# Nanobody mutations against a 5-oxoprolinase subunit B family protein

Target, a 5-oxoprolinase subunit B family protein from Actinomycetes: PEATPDPVVLPVVFDGPDLAEVARLVGLAVPELVRALTAAELTVAFGGFAPGFGYLTGLLPELHVPRRATPRTRVPAGAVALAGEFAGVYPRASPGGWQLVGRTDAVLFDVQREPPALLRPGVPVRFREVS

Starting nanobody: QVQLQESGGGLVQPGGSLRLSCAASGFTVSRAEMGWFRQAPGKEREFVAASSSFDGYINYADSVKGRFTISTDNAKNTVYLQMNSLNSGDTAVYYCAASPFPAQNPFDAKEWAYWGQGTQVTVSS

Folding the sequences together gives this model.
């Protein structure tokens, strides 16, 4: 709540291949969806899946969408994605079935950094739209 | 302490049916991603079916689509696999699996945190 540190702000280009479908599923125009995503006050609930991946919670229920039935064979590093109540950012290329809404060039995991993971449990997170 | 206990395996004739059960303890199936995998002799463990409380995801391996149905009974904290039209290719040890997170790739056994001990299904020729 109020005493939390400043959020990690992730710059996101909202050009994901599933952005339009997510908008349709939640009943919003794409610009409205982007505003809703950037307005979301997210928190890293857990780490998992891959080093640097954080499961972000805090999306309004209206933005909860199902994952894809079949995962993509390859999701690029930096992909910003949604599944159910969670948002996340793929720290490296991997197979994945979450809905891809955008991409970030933020470095999620870097062994030269202390700590190496940007997204750690309890860290507040916001998306910021960039072009 | 998370535990998964499968039951319901056995010997069945081709074309027959079985229902496998997986009783969960240490977590609630209504707050988890549940799945079934199987392993035939000499083969790797392969995905069969998944059902997720996180986003309503349900999926099946192509080889079992239309024949198998995954379901849950939240009151009994149990997940089921109804297997119809069984054939010899379905002979395997069947494993119940669980994850506290929605998988990126549910076909990959490495994404599943908890496993049962398995139950043998044998389809006689």
């Amino acid at each position: 709540p109020e005493a939390t540190p400043d959020p990690v702000v992730l710059p996101v280009v909202f050009d994901g291949p599933d952005l339009a479908e997510v908008a349709r599923l939640v009943g919003l125009a794409v610009p409205e969806l982007v505003r809703a995503l950037t307005a979301a006050e997210l928190t890293v609930a857990f780490g998992g899946f891959a080093p640097g991946f954080g499961y972000l919670t805090g999306l309004l229920p209206e933005l909860h969408v199902p994952r894809r039935a079949t995962p993509r064979t390859r999701v690029p590093a930096g992909a910003v994605a949604l599944a159910g109540e969670f948002a996340g950012v793929y720290p490296r290329a991997s197979p994945g079935g979450w809905q891809l809404v955008g991409r970030t060039d933020a470095v999620l995991f870097d062994v030269q950094r202390e700590p190496p993971a940007l997204l750690r449990p309890g860290v507040p997170v916001r998306f910021r739209e960039v072009s | 302490q998370v535990q998964l206990q499968e039951s319901g395996g056995g010997l069945v004739q081709p074309g027959g049916s079985l229902r496998l059960s997986c009783a969960a303890s240490g977590f609630t199936v209504s707050r988890a991603e549940m799945g079934w995998f199987r392993q035939a002799p000499g083969k790797e463990r392969e995905f069969v079916a998944a059902s997720s409380s996180f986003d309503g995801y349900i999926n099946y391996a192509d080889s079992v689509k239309g024949r198998f149905t995954i379901s849950t009974d939240n009151a009994k904290n149990t997940v089921y696999l109804q297997m119809n039209s069984l054939n010899s290719g379905d002979t395997a040890v069947y494993y119940c699996a669980a994850s506290p997170f929605p998988a990126q790739n549910p076909f990959d056994a490495k994404e599943w945190a908890y496993w049962g001990q398995g139950t043998q299904v044998t389809v006689s020729s």

The target site combines aromatic residues (Phe46, Phe49, Phe53, Tyr55, Phe86, Tyr90, Trp98) with loops spanning Val65 to Pro71 and Ser94 to Trp98. The binder's CDR1 and CDR2 meet the target around Arg67, while CDR3 covers most of the aromatics. Numbering is sequential along each chain, not by an antibody scheme.

All structures and outcomes here are computed predictions, not laboratory measurements.

## Gln104 to Val

Q: What happens when the binder's Gln104, in CDR3, becomes Val?

A: The candidate outperforms the starting design in silico and is carried forward. Gln packs against target Phe49, Tyr90 and Trp98 and hydrogen-bonds to Tyr90. Val gives up that bond but keeps the packing and a backbone bond to target Gly97, and adds target Phe53. A compact nonpolar group probably suits this aromatic cluster. Elsewhere, the binder's Pro102 gains a backbone bond to target Tyr55, while its Tyr57 and Asn59 lose bonds to target Ala69.

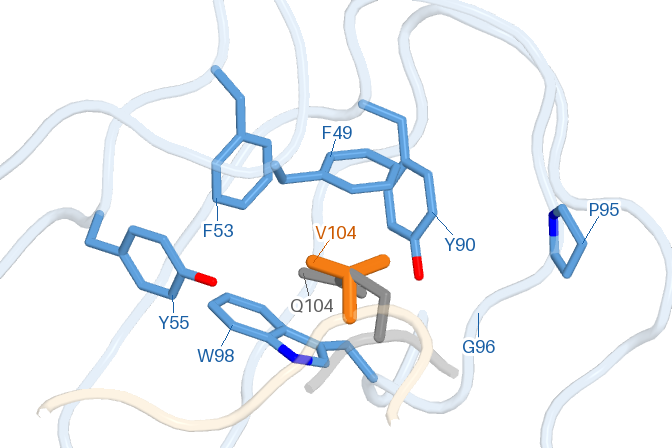
Gln104 to Val near target Phe49, Phe53, Tyr90 and Trp98, with the old side chain gray, the new one orange and target residues blue. In every panel, a dashed line is a polar contact in that particular model; a bond that most other predictions lack is treated as absent in the text.

## Tyr57 to Val, Ala103 to Trp and Glu111 to Leu

Q: How do Tyr57 to Val in CDR2 and Ala103 to Trp and Glu111 to Leu in CDR3 fare together?

A: They are inferior by the score to the best design so far. Val57 keeps target Arg67 but loses Ala69. Trp103 retains backbone bonds to target Arg67 and Trp98 and adds packing on Arg67, while Leu111 touches target Phe49 as Glu does. The binder's Phe101 also leaves target Tyr55. No single mutation can be blamed.

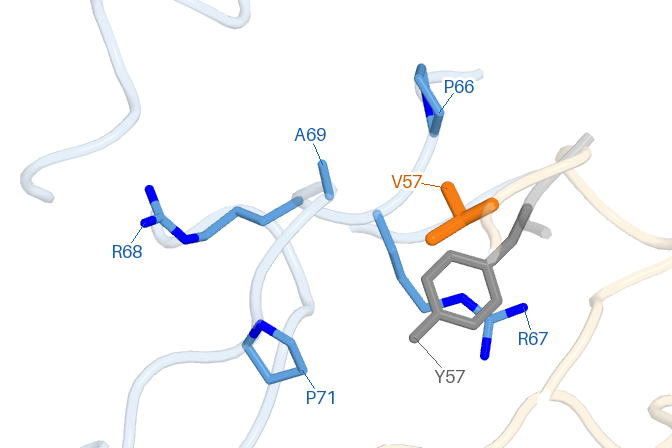
Tyr57 to Val beside target Arg67, Ala69 and Pro71.

## Asp55 to Phe

Q: Can Phe replace the binder's Asp55 in CDR2?

A: This candidate underperforms badly in silico, and no reliable binding arrangement is predicted. Asp rests against target Pro66 and Arg67, forming both a salt bridge with Arg67 and a hydrogen bond to its backbone. A Phe side chain can make neither, which likely explains the drop.

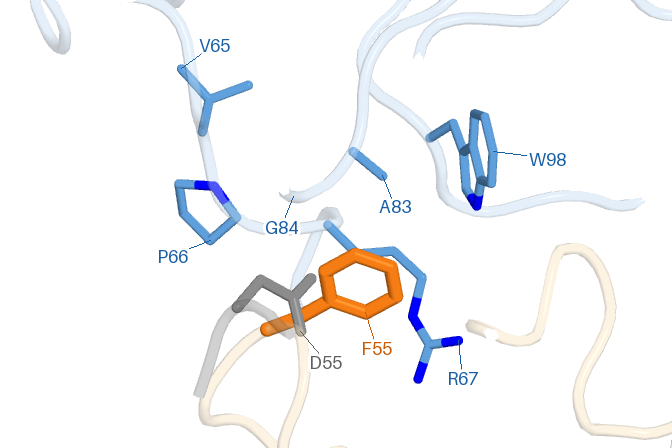
Asp55 to Phe with target Pro66, Arg67 and Trp98.

## Pro102 to Trp

Q: What does Pro102 to Trp do in CDR3?

A: By the score it is far inferior, and its placement on the target is uncertain. Pro packs against target Tyr55 and Phe86, and its backbone bonds to Tyr55. Trp may be too bulky here, and the loop also loses proline's rigidity.

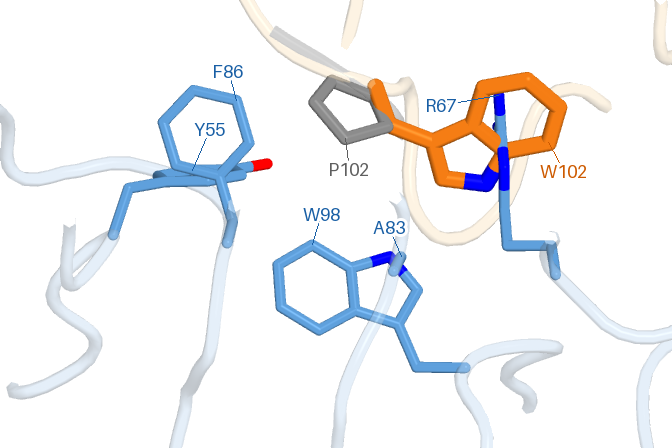
Pro102 to Trp, laid onto the earlier design's pose, near target Tyr55, Phe86 and Trp98.

## Phe101 to Leu

Q: And if the neighboring Phe101 becomes Leu?

A: Leu is superior by the score, giving a new best design so far. Both side chains contact target Phe46, Tyr55 and Phe86, so an aromatic ring is not required. The smaller Leu may let the binder settle more comfortably: its Asn59 now reaches target Pro71, and its Phe107 reaches target Pro95.

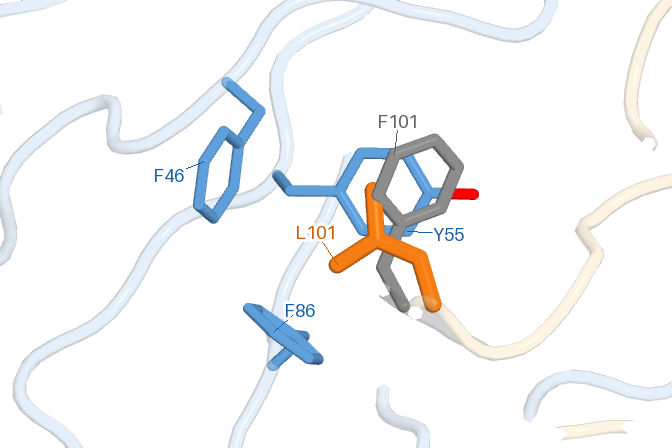
Phe101 to Leu against target Phe46, Tyr55 and Phe86.

## Tyr57 to Gln

Q: How does Gln compare with Tyr57 in CDR2?

A: It underperforms in silico. Tyr now lies against target Arg67 and Pro71, whereas Gln touches only Ala69. A flexible amide probably covers this loop less well than a flat ring. The binder's Leu101 also loses target Phe86, and both contacts gained with the Leu101 mutation disappear.

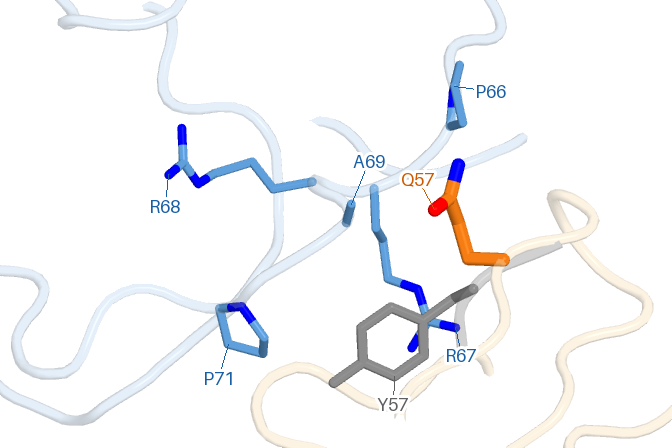
Tyr57 to Gln near target Arg67, Ala69 and Pro71.

## Glu111 to Arg

Q: What follows from reversing the charge at Glu111 in CDR3?

A: The Arg candidate is markedly inferior by the score. Glu packs on target Phe49, but Arg holds no consistent contact, and the binder's Leu101 slips off target Phe86. New contacts made by binder Tyr57 and Val104 evidently do not compensate.

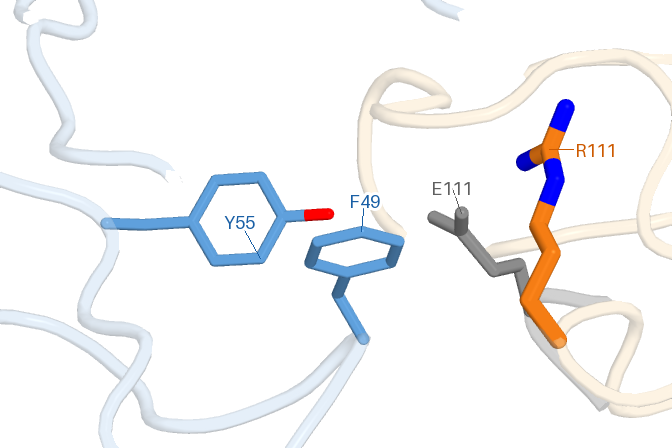
Glu111 to Arg near target Phe49 and Tyr55.

## Glu111 to Met

Q: What about uncharged Met at the same position?

A: Met underperforms the best design so far in silico. It still touches target Phe49, but binder Asn59 and Phe107 lose target Pro71 and Pro95, respectively. Packing on Phe49 thus seems insufficient. Glu may help shape CDR3, though no contact shows a role for its charge.

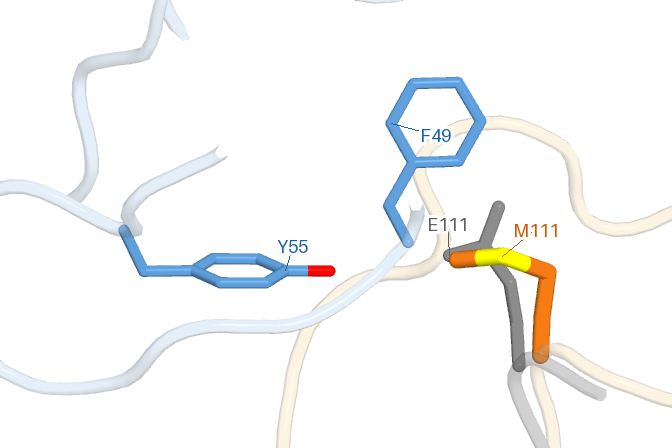
Glu111 to Met near target Phe49 and Tyr55.

## Ala103 to Asp

Q: How does Ala103 to Asp, in CDR3, turn out?

A: It is far inferior by the score, with no dependable model of the complex. Ala bonds to target Arg67 and Trp98 through its backbone. Although Arg67 is positive, a carboxylate here may be costly to bury among the nearby aromatics, or may disturb those bonds.

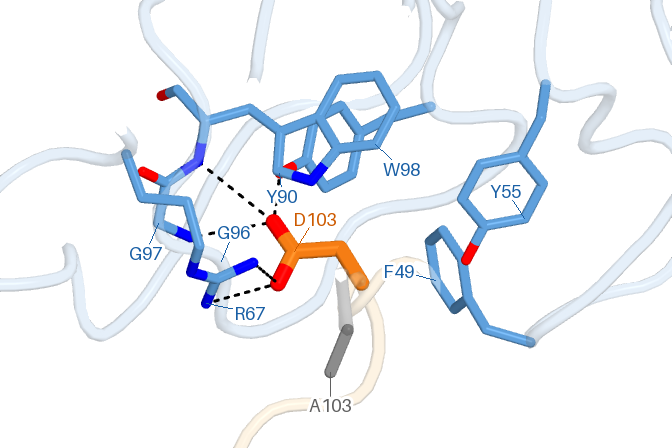
Ala103 to Asp amid target Tyr55, Arg67, Tyr90 and Trp98.

## Tyr57 to Phe

Q: What is the effect of removing the hydroxyl from the binder's Tyr57?

A: Phe outperforms Tyr in silico and is kept. The ring still packs on target Arg67 and Pro71, and the binder's Asn59 regains its hydrogen bond to the backbone of target Ala69. The ring, rather than the hydroxyl, appears to be the useful part.

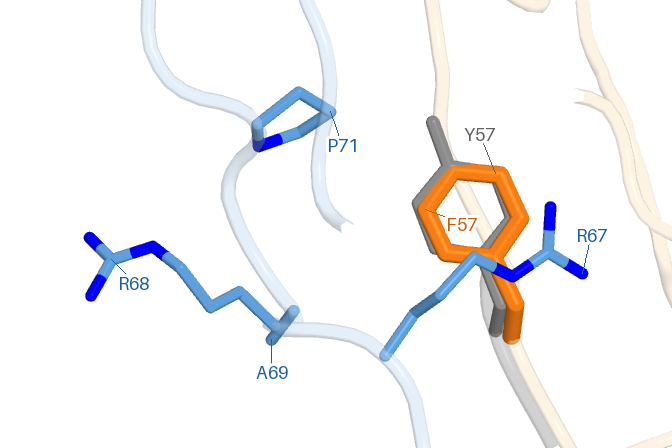
Tyr57 to Phe beside target Arg67, Ala69 and Pro71.

## Ala109 to Pro

Q: Does Ala109 to Pro in CDR3 make a difference?

A: The candidate is superior by the score and becomes the best design so far. Neither residue consistently touches the target, so contacts do not explain the gain. Proline might stiffen the loop in a useful shape.

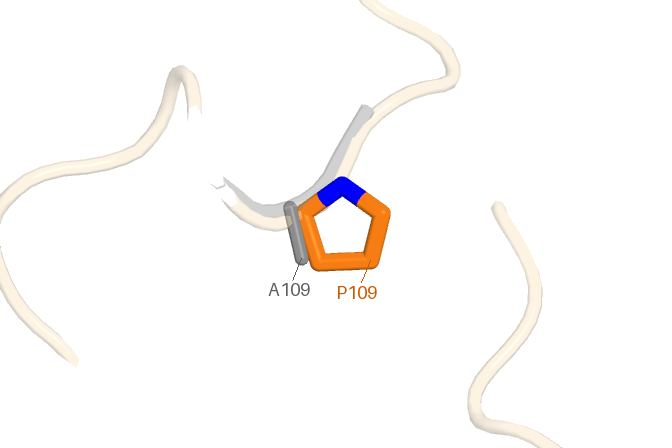
Ala109 to Pro, with no target residue close enough to draw.

## Phe57 to Leu

Q: Can Leu stand in for Phe57 in CDR2?

A: In silico, Leu underperforms. It keeps target Arg67 but trades Pro71 for Ala69, and the binder's Asp55 stops packing on Arg67. As with Gln, the result suggests that a ring best spans target Arg67 and Pro71.

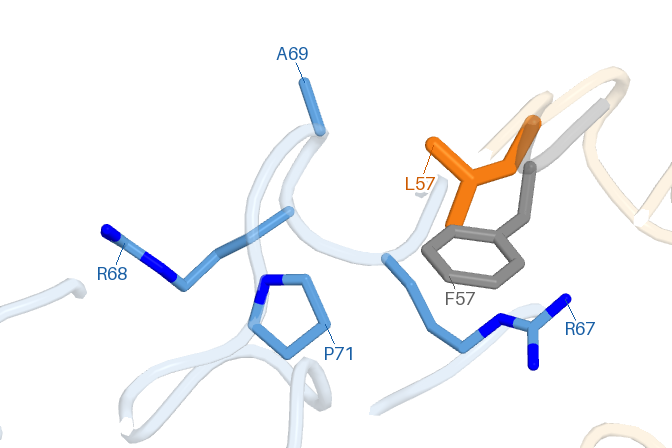
Phe57 to Leu near target Arg67, Ala69 and Pro71.

## Trp112 to Tyr

Q: What comes of changing Trp112 to Tyr in CDR3?

A: The score rates this candidate inferior. Neither ring has a lasting target contact, leaving the cause unclear. Trp may support the loop from within the nanobody.

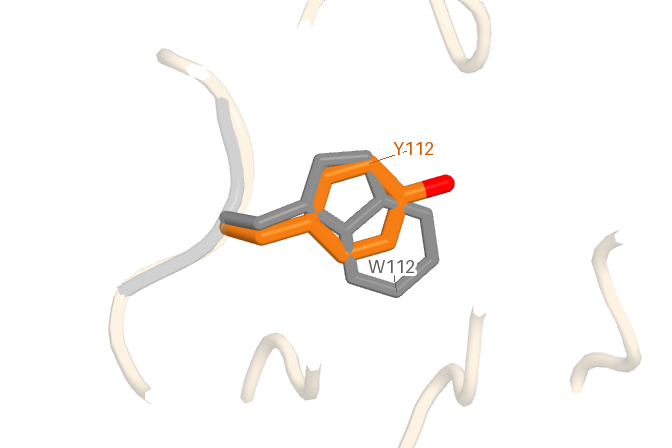
Trp112 to Tyr, with no target residue within drawing range.

## Asp55 to Gly

Q: What if the binder's Asp55 becomes Gly, which has no side chain?

A: The candidate underperforms by a wide margin in silico. The salt bridge, hydrogen bond and packing at this position all vanish, and the binder shifts. Its Ser52 loses a bond to target Arg67, and its Phe57 leaves target Arg67 and Pro71. Asp55 appears to anchor CDR2.

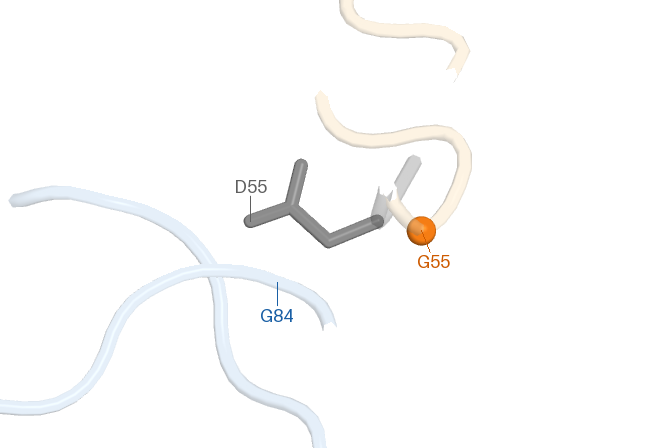
Asp55 to Gly near target Gly84, with the old binder laid onto the new pose.

## Ala103 to Thr, Phe107 to Tyr and Lys110 to Gly

Q: How do Ala103 to Thr, Phe107 to Tyr and Lys110 to Gly perform together in CDR3?

A: They outperform the best design so far in silico, and all three are retained. Thr103 preserves the backbone bonds to target Arg67 and Trp98, and Tyr107 packs on target Pro71 and Pro95 just as Phe does. Neither Lys110 nor Gly110 maintains a target contact. Unchanged contacts offer no explanation, and the credit cannot be divided.

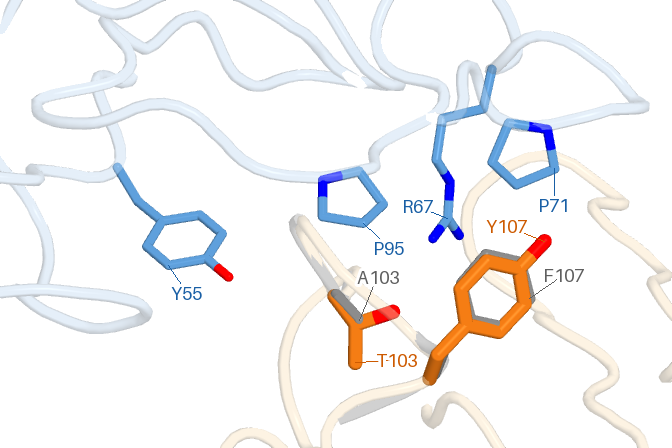
Ala103 to Thr and Phe107 to Tyr with target Tyr55, Arg67, Pro71 and Pro95.

## Asp55 to Val

Q: How does Val fare in place of the binder's Asp55?

A: It is much inferior by the score. Val lies against target Ala83 and Gly84, abandoning Pro66 and Arg67. Since large, small and absent side chains all fare poorly here, the missing carboxylate is the likely common cause.

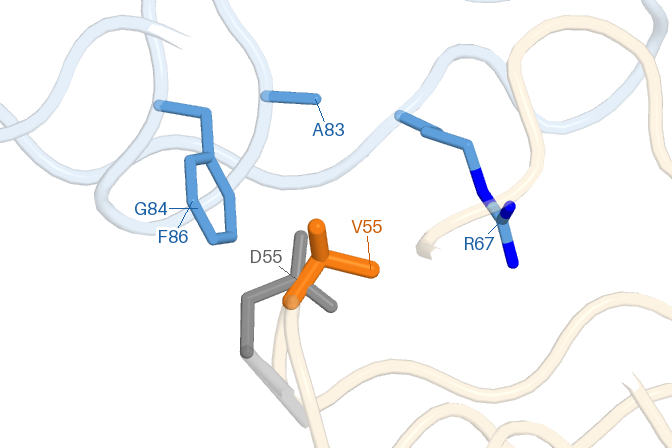
Asp55 to Val with target Arg67, Ala83 and Gly84, the old binder laid onto the new pose.

## Glu33 to Asn, Pro106 to Val and Tyr107 to Arg

Q: What results from Glu33 to Asn in CDR1 with Pro106 to Val and Tyr107 to Arg in CDR3?

A: The combination underperforms severely in silico, and the prediction cannot place it with confidence. It removes Glu33's salt bridge to target Arg67, a proline that only grazes target Pro71, and the ring packing on target Pro71 and Pro95. Any of these losses could contribute.

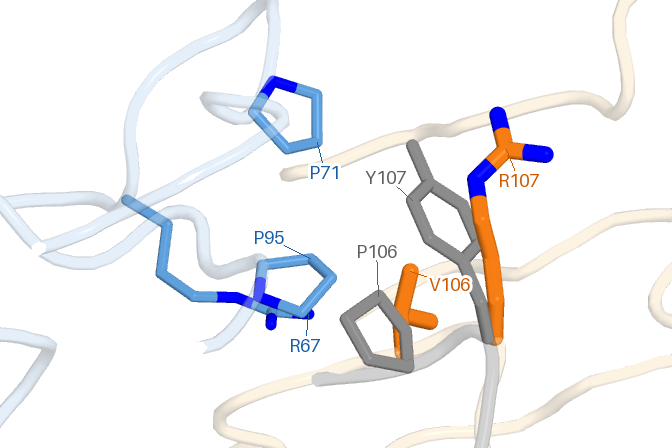
Tyr107 to Arg and Pro106 to Val near target Arg67, Pro71 and Pro95.

## The resulting design

The best design overall carries Phe57, Leu101, Thr103, Val104, Tyr107, Pro109 and Gly110. It is far superior to the start by the score, and its interface is predicted with confidence.

Final nanobody: QVQLQESGGGLVQPGGSLRLSCAASGFTVSRAEMGWFRQAPGKEREFVAASSSFDGFINYADSVKGRFTISTDNAKNTVYLQMNSLNSGDTAVYYCAASPLPTVNPYDPGEWAYWGQGTQVTVSS

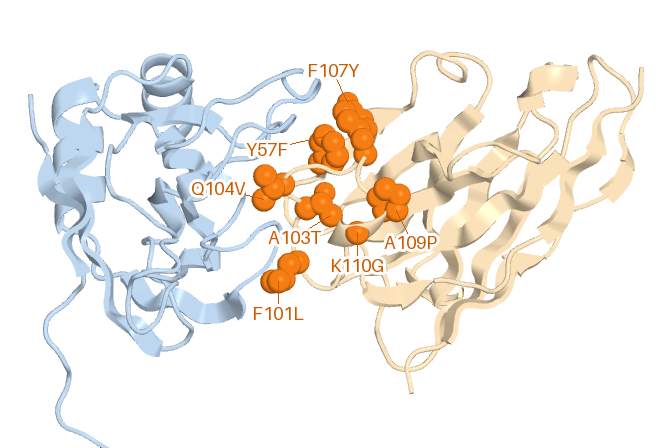
The whole final complex, with the target pale blue, the binder pale orange and side chains that differ from the start as orange spheres.

## What this target wants from a binder

The predictions favor surrounding target Arg67 with polar partners: binder Asp55 has the clearest support, joined by Glu33 and Ser52. Beside them, Phe at binder position 57 spans target Arg67 and Pro71, and Asn59 bonds to the backbone of target Ala69.

Against the target's aromatics, they favor modest nonpolar side chains: binder Leu101, Pro102 and Val104. A small neutral residue at 103 preserves the backbone bonds, a ring at 107 covers target Pro71 and Pro95, and Glu111 is preferred beside target Phe49. Binder Pro109 and Trp112 seem to help indirectly.

The predictions weigh against replacing Asp55, dropping the ring at 57, or placing Trp at 102, Asp at 103, or Arg or Met at 111.